Target, HNS binding protein: MSITKRYKVTFEFTHVIDSEGLTQLDKRVLEAAQVVTGKLTVQDSPFNSYGFAKGLVLAALNGGQEAAAAFLVKSGMREVLRDELTSEDGFKFAPAYVREVR

Starting design, a 91-residue minibinder: MSEREARVEREREELEEEFEDAGREFFLSYEDGRLTAQGSGLRGPGQRTRWALTFEADNDDDFEANLRLIVLAFRLFIRFERWLARFLRRR

A model of the two together, with the target as the first chain:
Amino acid sequence: MSITKRYKVTFEFTHVIDSEGLTQLDKRVLEAAQVVTGKLTVQDSPFNSYGFAKGLVLAALNGGQEAAAAFLVKSGMREVLRDELTSEDGFKFAPAYVREVR
Amino acid sequence: MSEREARVEREREELEEEFEDAGREFFLSYEDGRLTAQGSGLRGPGQRTRWALTFEADNDDDFEANLRLIVLAFRLFIRFERWLARFLRRR
Repeated sequence: MSITKRYKVTFEFTHVIDSEGLTQLDKRVLEAAQVVTGKLTVQDSPFNSYGFAKGLVLAALNGGQEAAAAFLVKSGMREVLRDELTSEDGFKFAPAYVREVR
Repeated sequence: MSEREARVEREREELEEEFEDAGREFFLSYEDGRLTAQGSGLRGPGQRTRWALTFEADNDDDFEANLRLIVLAFRLFIRFERWLARFLRRR
């Protein structure tokens, strides 16, 4: 007989993008648009997938620089959590849910 | 040096190397039965902190779990900052 239970852990963090970072973000959005339109290949870009590049462009189109920044931060935290949390030694991890705090 | 102190020293050395490669400060110690860890994205005077984490845990019956949590949390945030740098800094 074993005991299996599910637990949820929540934490909050604050992240600040300075003006230099915002300038680079704008450049990355333009590069992502080039990937989406076929003018740049994913391999020649800083993006690890077409879907990520498309998501960044859509965020920028729908909510401007602020939404693009939020998309980037959320994507990065989900990716790092997935990479650092391993399903071993009796652990099973669901994909992380990352959202802005209002 | 006790077994716990040696274990903490090993984890500190591994994690501190990663922080030094990223140009960040990190502190982890085990004194008087207390684990203390501090780390941040701040490097040097005049730089604003992008993130900061502080953990303290008294000596208790779950030293291994506390140490593993600290190491995981700090590794998570330094690697998160490294991931973001791919997009927010000059290439």

The site is a largely hydrophobic surface where a target strand bearing F11, F13 and H15 meets a helical stretch running from L72 to L85. The binder lays its second helix across it, presenting L76, F77, F80, W83, L84, F87 and L88. At the margins, binder R79 and R90 form salt bridges with target E84 and E20, respectively. All structures and changes in binding described here are computed, not measured.

## Round 1: A52->S

The A52->S variant is predicted to bind about as strongly as the starting design. Alanine, in the binder's third strand, has no steady contact with the target, and serine only grazes target E12. The added hydroxyl seems to have little to do, and the starting sequence remains the working design.

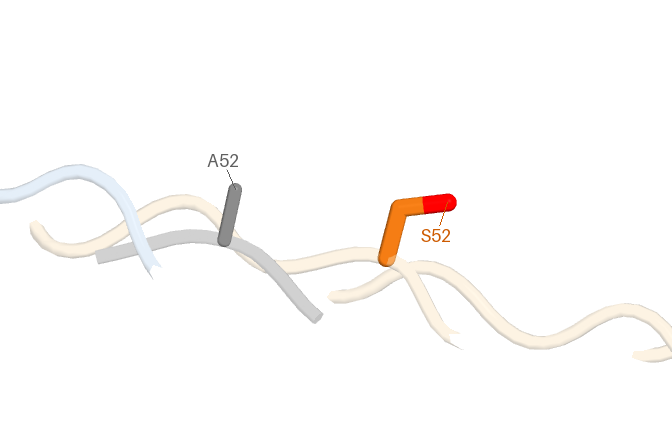
A52->S, with the old binder laid onto the new pose, the old side chain gray and the new one orange; target residues, blue in close-ups, are too distant to appear. These views use one predicted model apiece and draw its polar contacts as dashes; the text follows the consensus of the predictions, so the two can differ.

## Round 2: L76->N

In this model, L76->N appears to leave the binder worse at binding the target. Leucine reaches from the second helix to target F11, M77, V80 and L81. Asparagine keeps V80 and L81 and meets E84, but loses F11 and M77. A polar amide is probably a poor substitute in these nonpolar surroundings, and leucine stays.

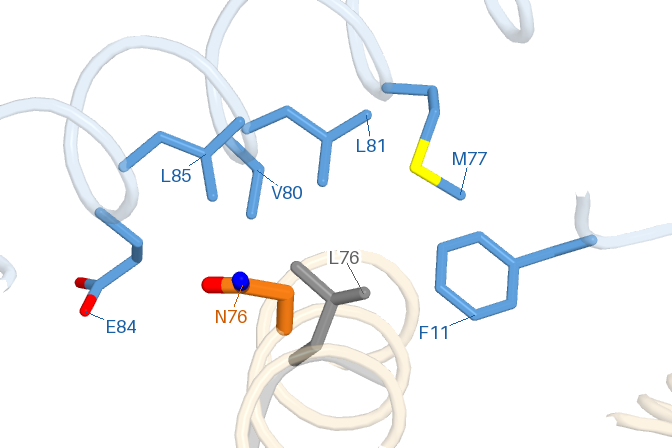
L76->N beside target F11, M77, V80, L81 and E84.

## Round 3: F80->E

Introduced into the binder, F80->E gives a predicted affinity that is severely compromised. Phenylalanine sits at the centre of the helical interface, against target F13, V73, G76, M77 and V80. With glutamate, the binder cannot be placed reliably. The likely cause is the cost of stripping water from a carboxylate to bury it in a hydrophobic pocket. The mutation is discarded.

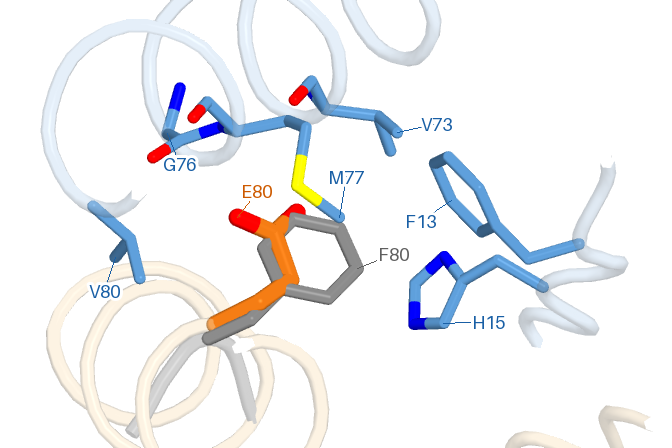
F80->E among target F13, V73, G76, M77 and V80.

## Round 4: F80->L, L84->Y, F87->E

The variant combining F80->L, L84->Y and F87->E is expected to bind far less strongly. The original residues occupy successive helical turns: F80 fills the central pocket, L84 touches target H15 and L72, and F87 lies against target R28, P46, F47, F52 and L72. No dependable pose emerges, and the set is dropped. Replacing an enclosed ring with a charge is a plausible cause, but this round cannot separate the three effects.

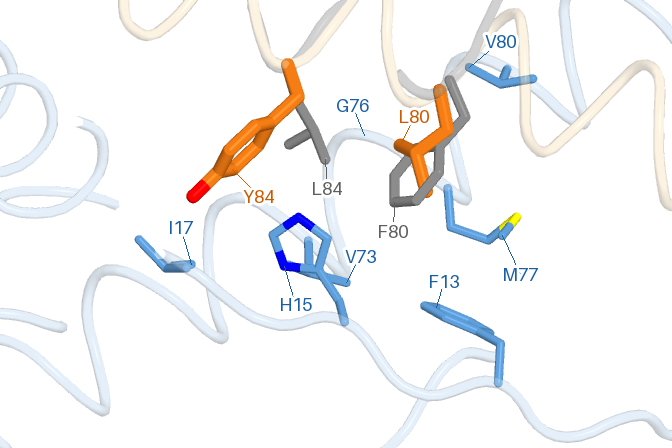
F80->L and L84->Y near target F13, H15, I17, V73 and M77.

## Round 5: F80->L

Modelled alone, F80->L appears to leave the binder no better or worse at binding. Leucine keeps target F13, G76 and M77 while giving up V73 and V80. The pocket thus seems to need a hydrophobe but not necessarily a ring, and this mutation by itself does not account for round 4. The working design is unchanged.

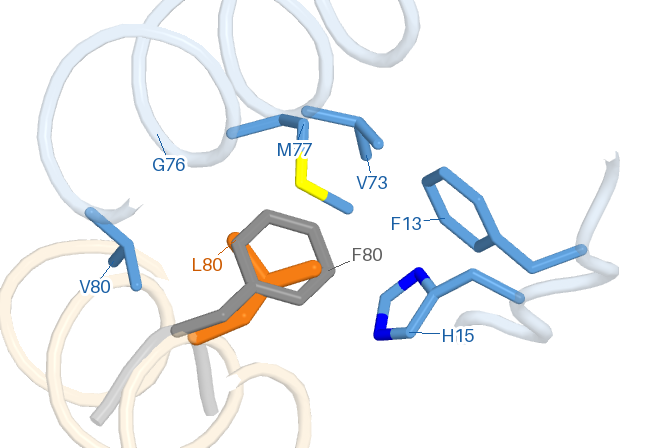
F80->L facing target F13, V73, G76, M77 and V80.

## Round 6: L72->H

With L72->H in the binder, predicted affinity is conserved. This helical leucine touches target L85 at one end of the interface, whereas histidine finds no lasting partner. That peripheral contact appears dispensable, but the mutation brings no gain and is not kept.

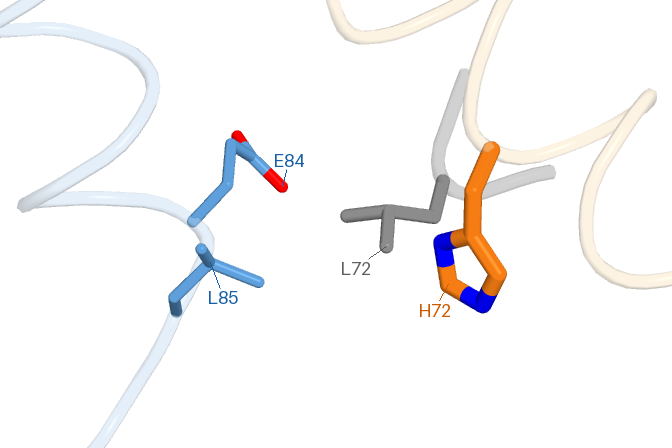
Binder L72->H near target E84 and L85.

## Round 7: L76->I, F77->L, R90->D

The variant carrying L76->I, F77->L and R90->D is computed to bind about as strongly as the working design. On the helix, I76 retains only target L81 of leucine's partners and adds E84, while L77 keeps target F11 but loses F13 and M77. In the tail, D90 trades the salt bridge to target E20 for one to K27. New contacts from binder R68 to target D89 and F91 may help offset the thinner packing. None of the three is carried forward.

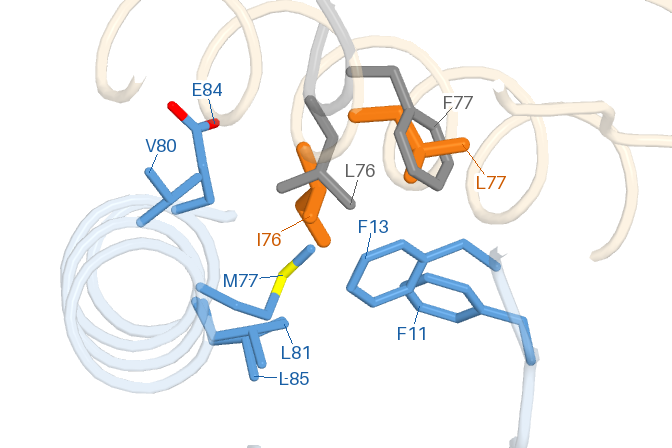
L76->I and F77->L with target F11, F13, M77, L81 and E84.

## Round 8: L76->K

In this model, L76->K appears to make the design a poorer binder. Lysine gives up leucine's hydrophobic partners for a salt bridge with target E84. The pose shifts, and further along the helix binder R86 and F87 lose touch with target P46. The ion pair apparently does not repay the lost packing, so leucine remains.

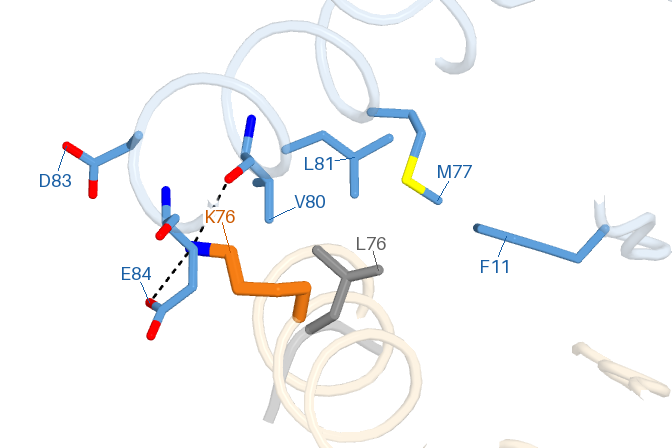
L76->K beside target F11, M77, V80, L81 and E84.

## Round 9: L76->R

Introduced into the binder, L76->R lowers the computed affinity and is rejected. Arginine pairs with target E84 and still touches V80, but F11, M77 and L81 are lost. The pose shifts again, parting binder F80 from target F13. Asparagine, lysine and arginine together suggest that position 76 needs a nonpolar side chain despite the acid nearby.

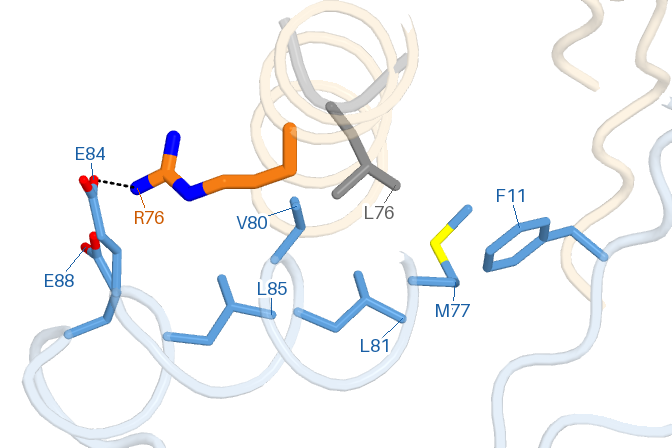
L76->R with target F11, M77, V80, L81 and E84.

## Round 10: F87->Y

The F87->Y variant is predicted to bind more strongly. Near the end of the helix, tyrosine preserves the ring's contacts with target R28, P46, F47, F52 and L72, and its backbone now hydrogen-bonds to R28. Elsewhere, binder W51 comes against target F13. Because the new bond does not use the hydroxyl, the benefit may come from a subtly different seating of the binder. Y87 enters the working design.

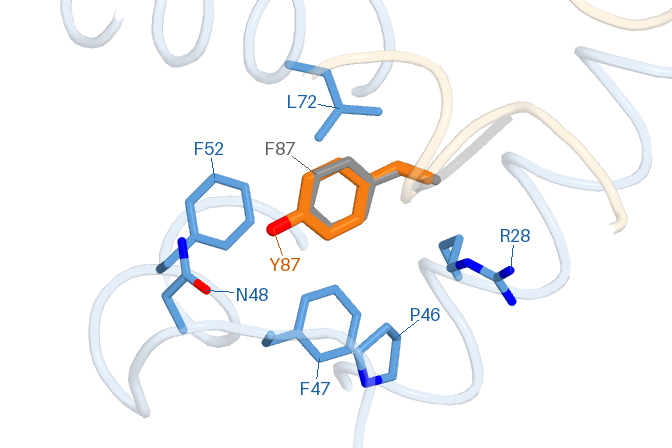
F87->Y among target R28, P46, F47, F52 and L72.

## Round 11: G46->H, R89->H, R90->Q

Modelled together, G46->H, R89->H and R90->Q appear to weaken binding. G46, in the loop before the third strand, hydrogen-bonds through its backbone to target D18; histidine merely brushes D18 and E20, and the backbone bond from binder R48 to target V16 also disappears. In the tail, position 89 stays marginal and Q90 loses the salt bridge to target E20. Glycine may permit a backbone approach that histidine hinders, though its share is not isolated. The set is discarded.

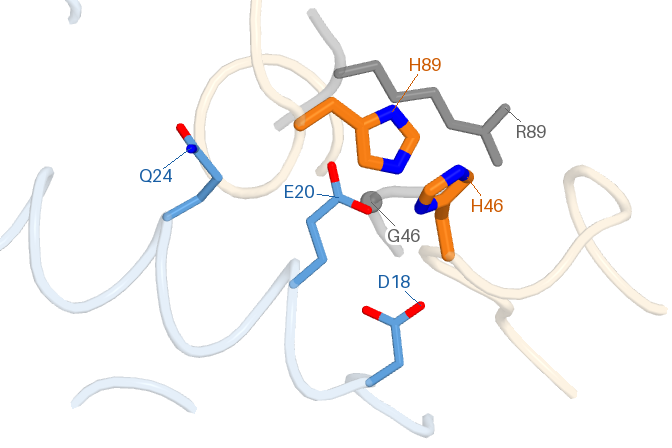
G46->H and R89->H near target D18, E20 and Q24, with the old binder laid onto the new pose.

## Round 12: F80->Y, R90->P, R91->Q

The combination of F80->Y, R90->P and R91->Q gives a reduced predicted affinity. Y80 keeps the central pocket contacts and adds a hydrogen bond to target H15. P90 rests against target E20 and Q24 without arginine's salt bridge, and the previously free terminal position now skims target R28. Burying a hydroxyl may cost more than its bond returns, but the contacts do not settle the cause. The working design stands.

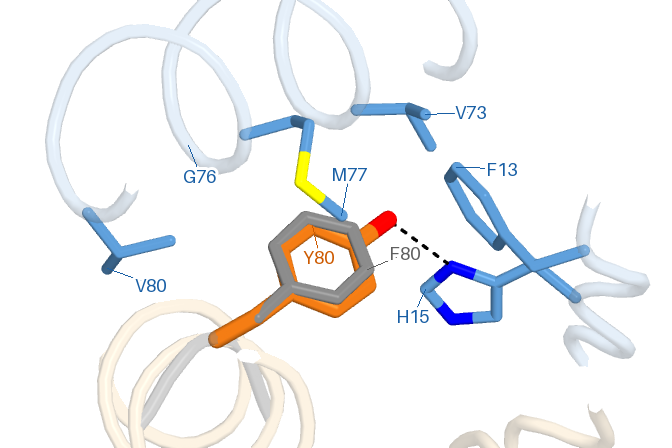
F80->Y beside target F13, H15, V73, M77 and V80.

## Round 13: T49->I

The T49->I variant is expected to bind more strongly. Threonine, in the third strand, only grazes target F13, T14 and H15, whereas isoleucine packs against F13 and H15. Both are beta-branched and suit a strand, but isoleucine's larger nonpolar surface probably extends the hydrophobic interface. The gain comes despite the loss of the salt bridge from binder R90 to target E20, and I49 is kept.

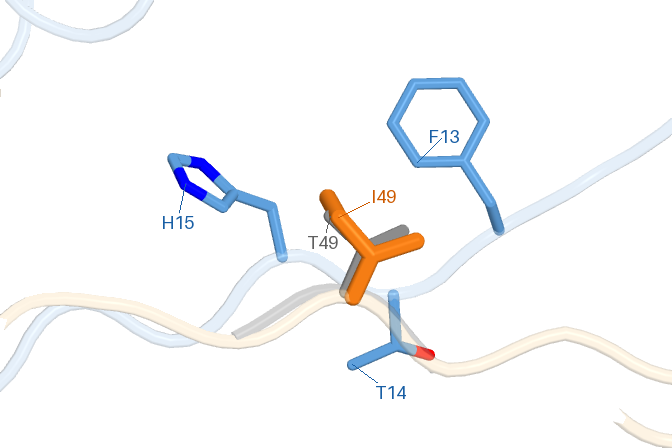
T49->I against target F13, T14 and H15.

## Round 14: R50->E, F80->L, R90->P

In this model, R50->E, F80->L and R90->P appear to leave the binder better at binding the target. Strand position 50 keeps its backbone bond to target T14. L80 again holds target F13, G76 and M77 but releases V73 and V80, while P90 adds target E20 to the existing contact with Q24. Binder R48, L53 and R79 gain packing against target V16, F11 and V80, respectively.

The strand may be settling more closely, but no single mutation can take the credit: F80->L was neutral in an earlier background, and R90->P was part of an unfavourable set. All three join the working design.

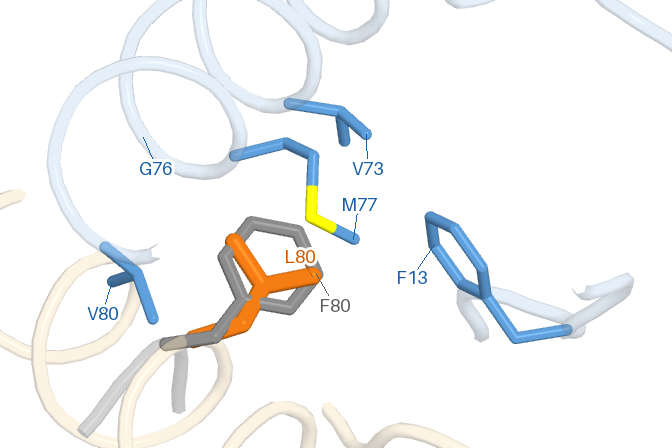
F80->L with target F13, V73, G76, M77 and V80.

## Round 15: G46->R, L76->F, R86->L

Introduced together, G46->R, L76->F and R86->L give a sharply lower computed affinity and are rejected. R46 keeps the backbone-to-backbone bond with target D18 and gains a salt bridge to E20. F76 adds target F11 and L85 to leucine's M77, V80 and L81, while helical position 86 still only brushes target R28. Meanwhile binder F77 loses target M77, and binder W83 loses a hydrogen bond to target E79. The larger ring may crowd its neighbours, but the contacts do not explain so large a decline.

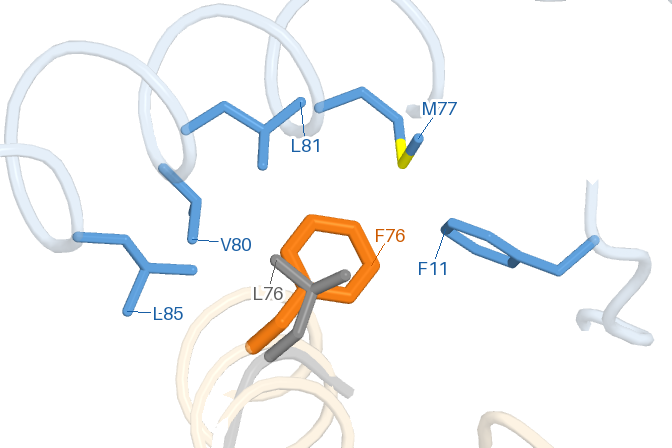
L76->F among target F11, M77, V80, L81 and L85.

## Round 16: L76->I

The L76->I variant is expected to bind about as strongly as the working design. Isoleucine keeps target M77, V80 and L81 and also touches E84. In keeping with round 7, an aliphatic side chain of the same size seems to serve equally well, and leucine is retained.

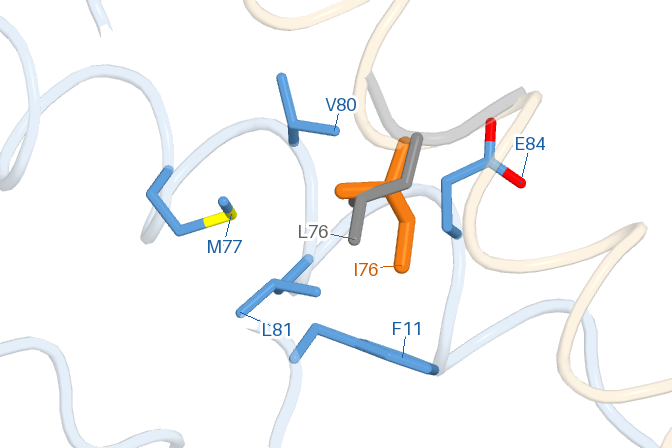
L76->I beside target M77, V80, L81 and E84.

## Round 17: W51->F, L80->F, R86->Q

In this model, W51->F, L80->F and R86->Q appear to impair binding. On the strand, F51 touches target F13 as tryptophan does; on the helix, F80 regains target V73 and position 86 remains at the fringe of target R28. Binder R79 loses packing with target E84, binder W83 its hydrogen bond to target E79, and binder L84 its contact with target V73. These indirect losses may explain the result, though they cannot be assigned to one mutation. The set is not adopted.

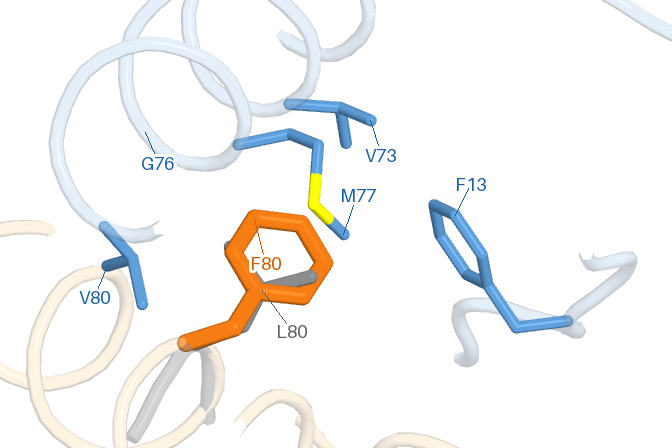
L80->F facing target F13, V73, G76 and M77.

## The resulting design

The best design, from round 14, carries T49->I, R50->E, F80->L, F87->Y and R90->P, and is predicted to bind far better than the starting design.

Its sequence: MSEREARVEREREELEEEFEDAGREFFLSYEDGRLTAQGSGLRGPGQRIEWALTFEADNDDDFEANLRLIVLAFRLFIRLERWLARYLRPR

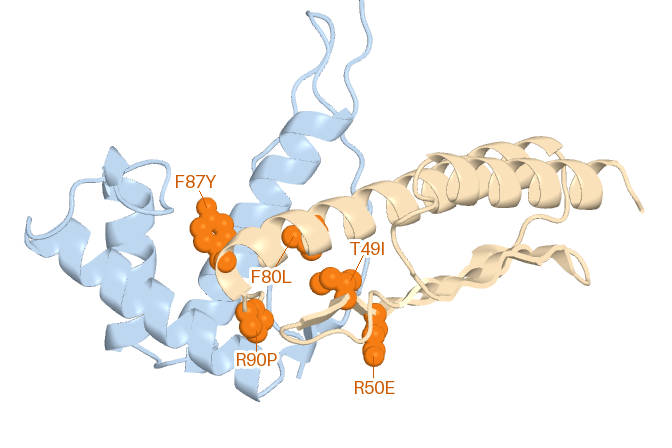
The whole final complex, with the target pale blue, the binder pale orange and the side chains that differ from the start as orange spheres.

The predictions favour a binder that meets this target with both a hydrophobic helix and a paired strand. On the helix, they favour leucine or isoleucine at 76 and leucine or phenylalanine at 80, with leucine at both in the best design. Tyrosine is preferred to phenylalanine at 87, and F77, W83, L84 and L88 complete the face. Along the strand and its preceding loop, the backbones of binder residues 46, 48 and 50 pair with target D18, V16 and T14, and a nonpolar isoleucine at 49 is favoured against target F13 and H15.

Binder positions 52, 72 and 90 appear more forgiving. The predictions argue against polar or positively charged side chains at 76, even those that reach target E84, and strongly against a carboxylate at 80. Less certainly, because they appear only in combinations, phenylalanine at 76, tyrosine at 80 or 84, glutamate at 87 and replacements for G46 are also best avoided.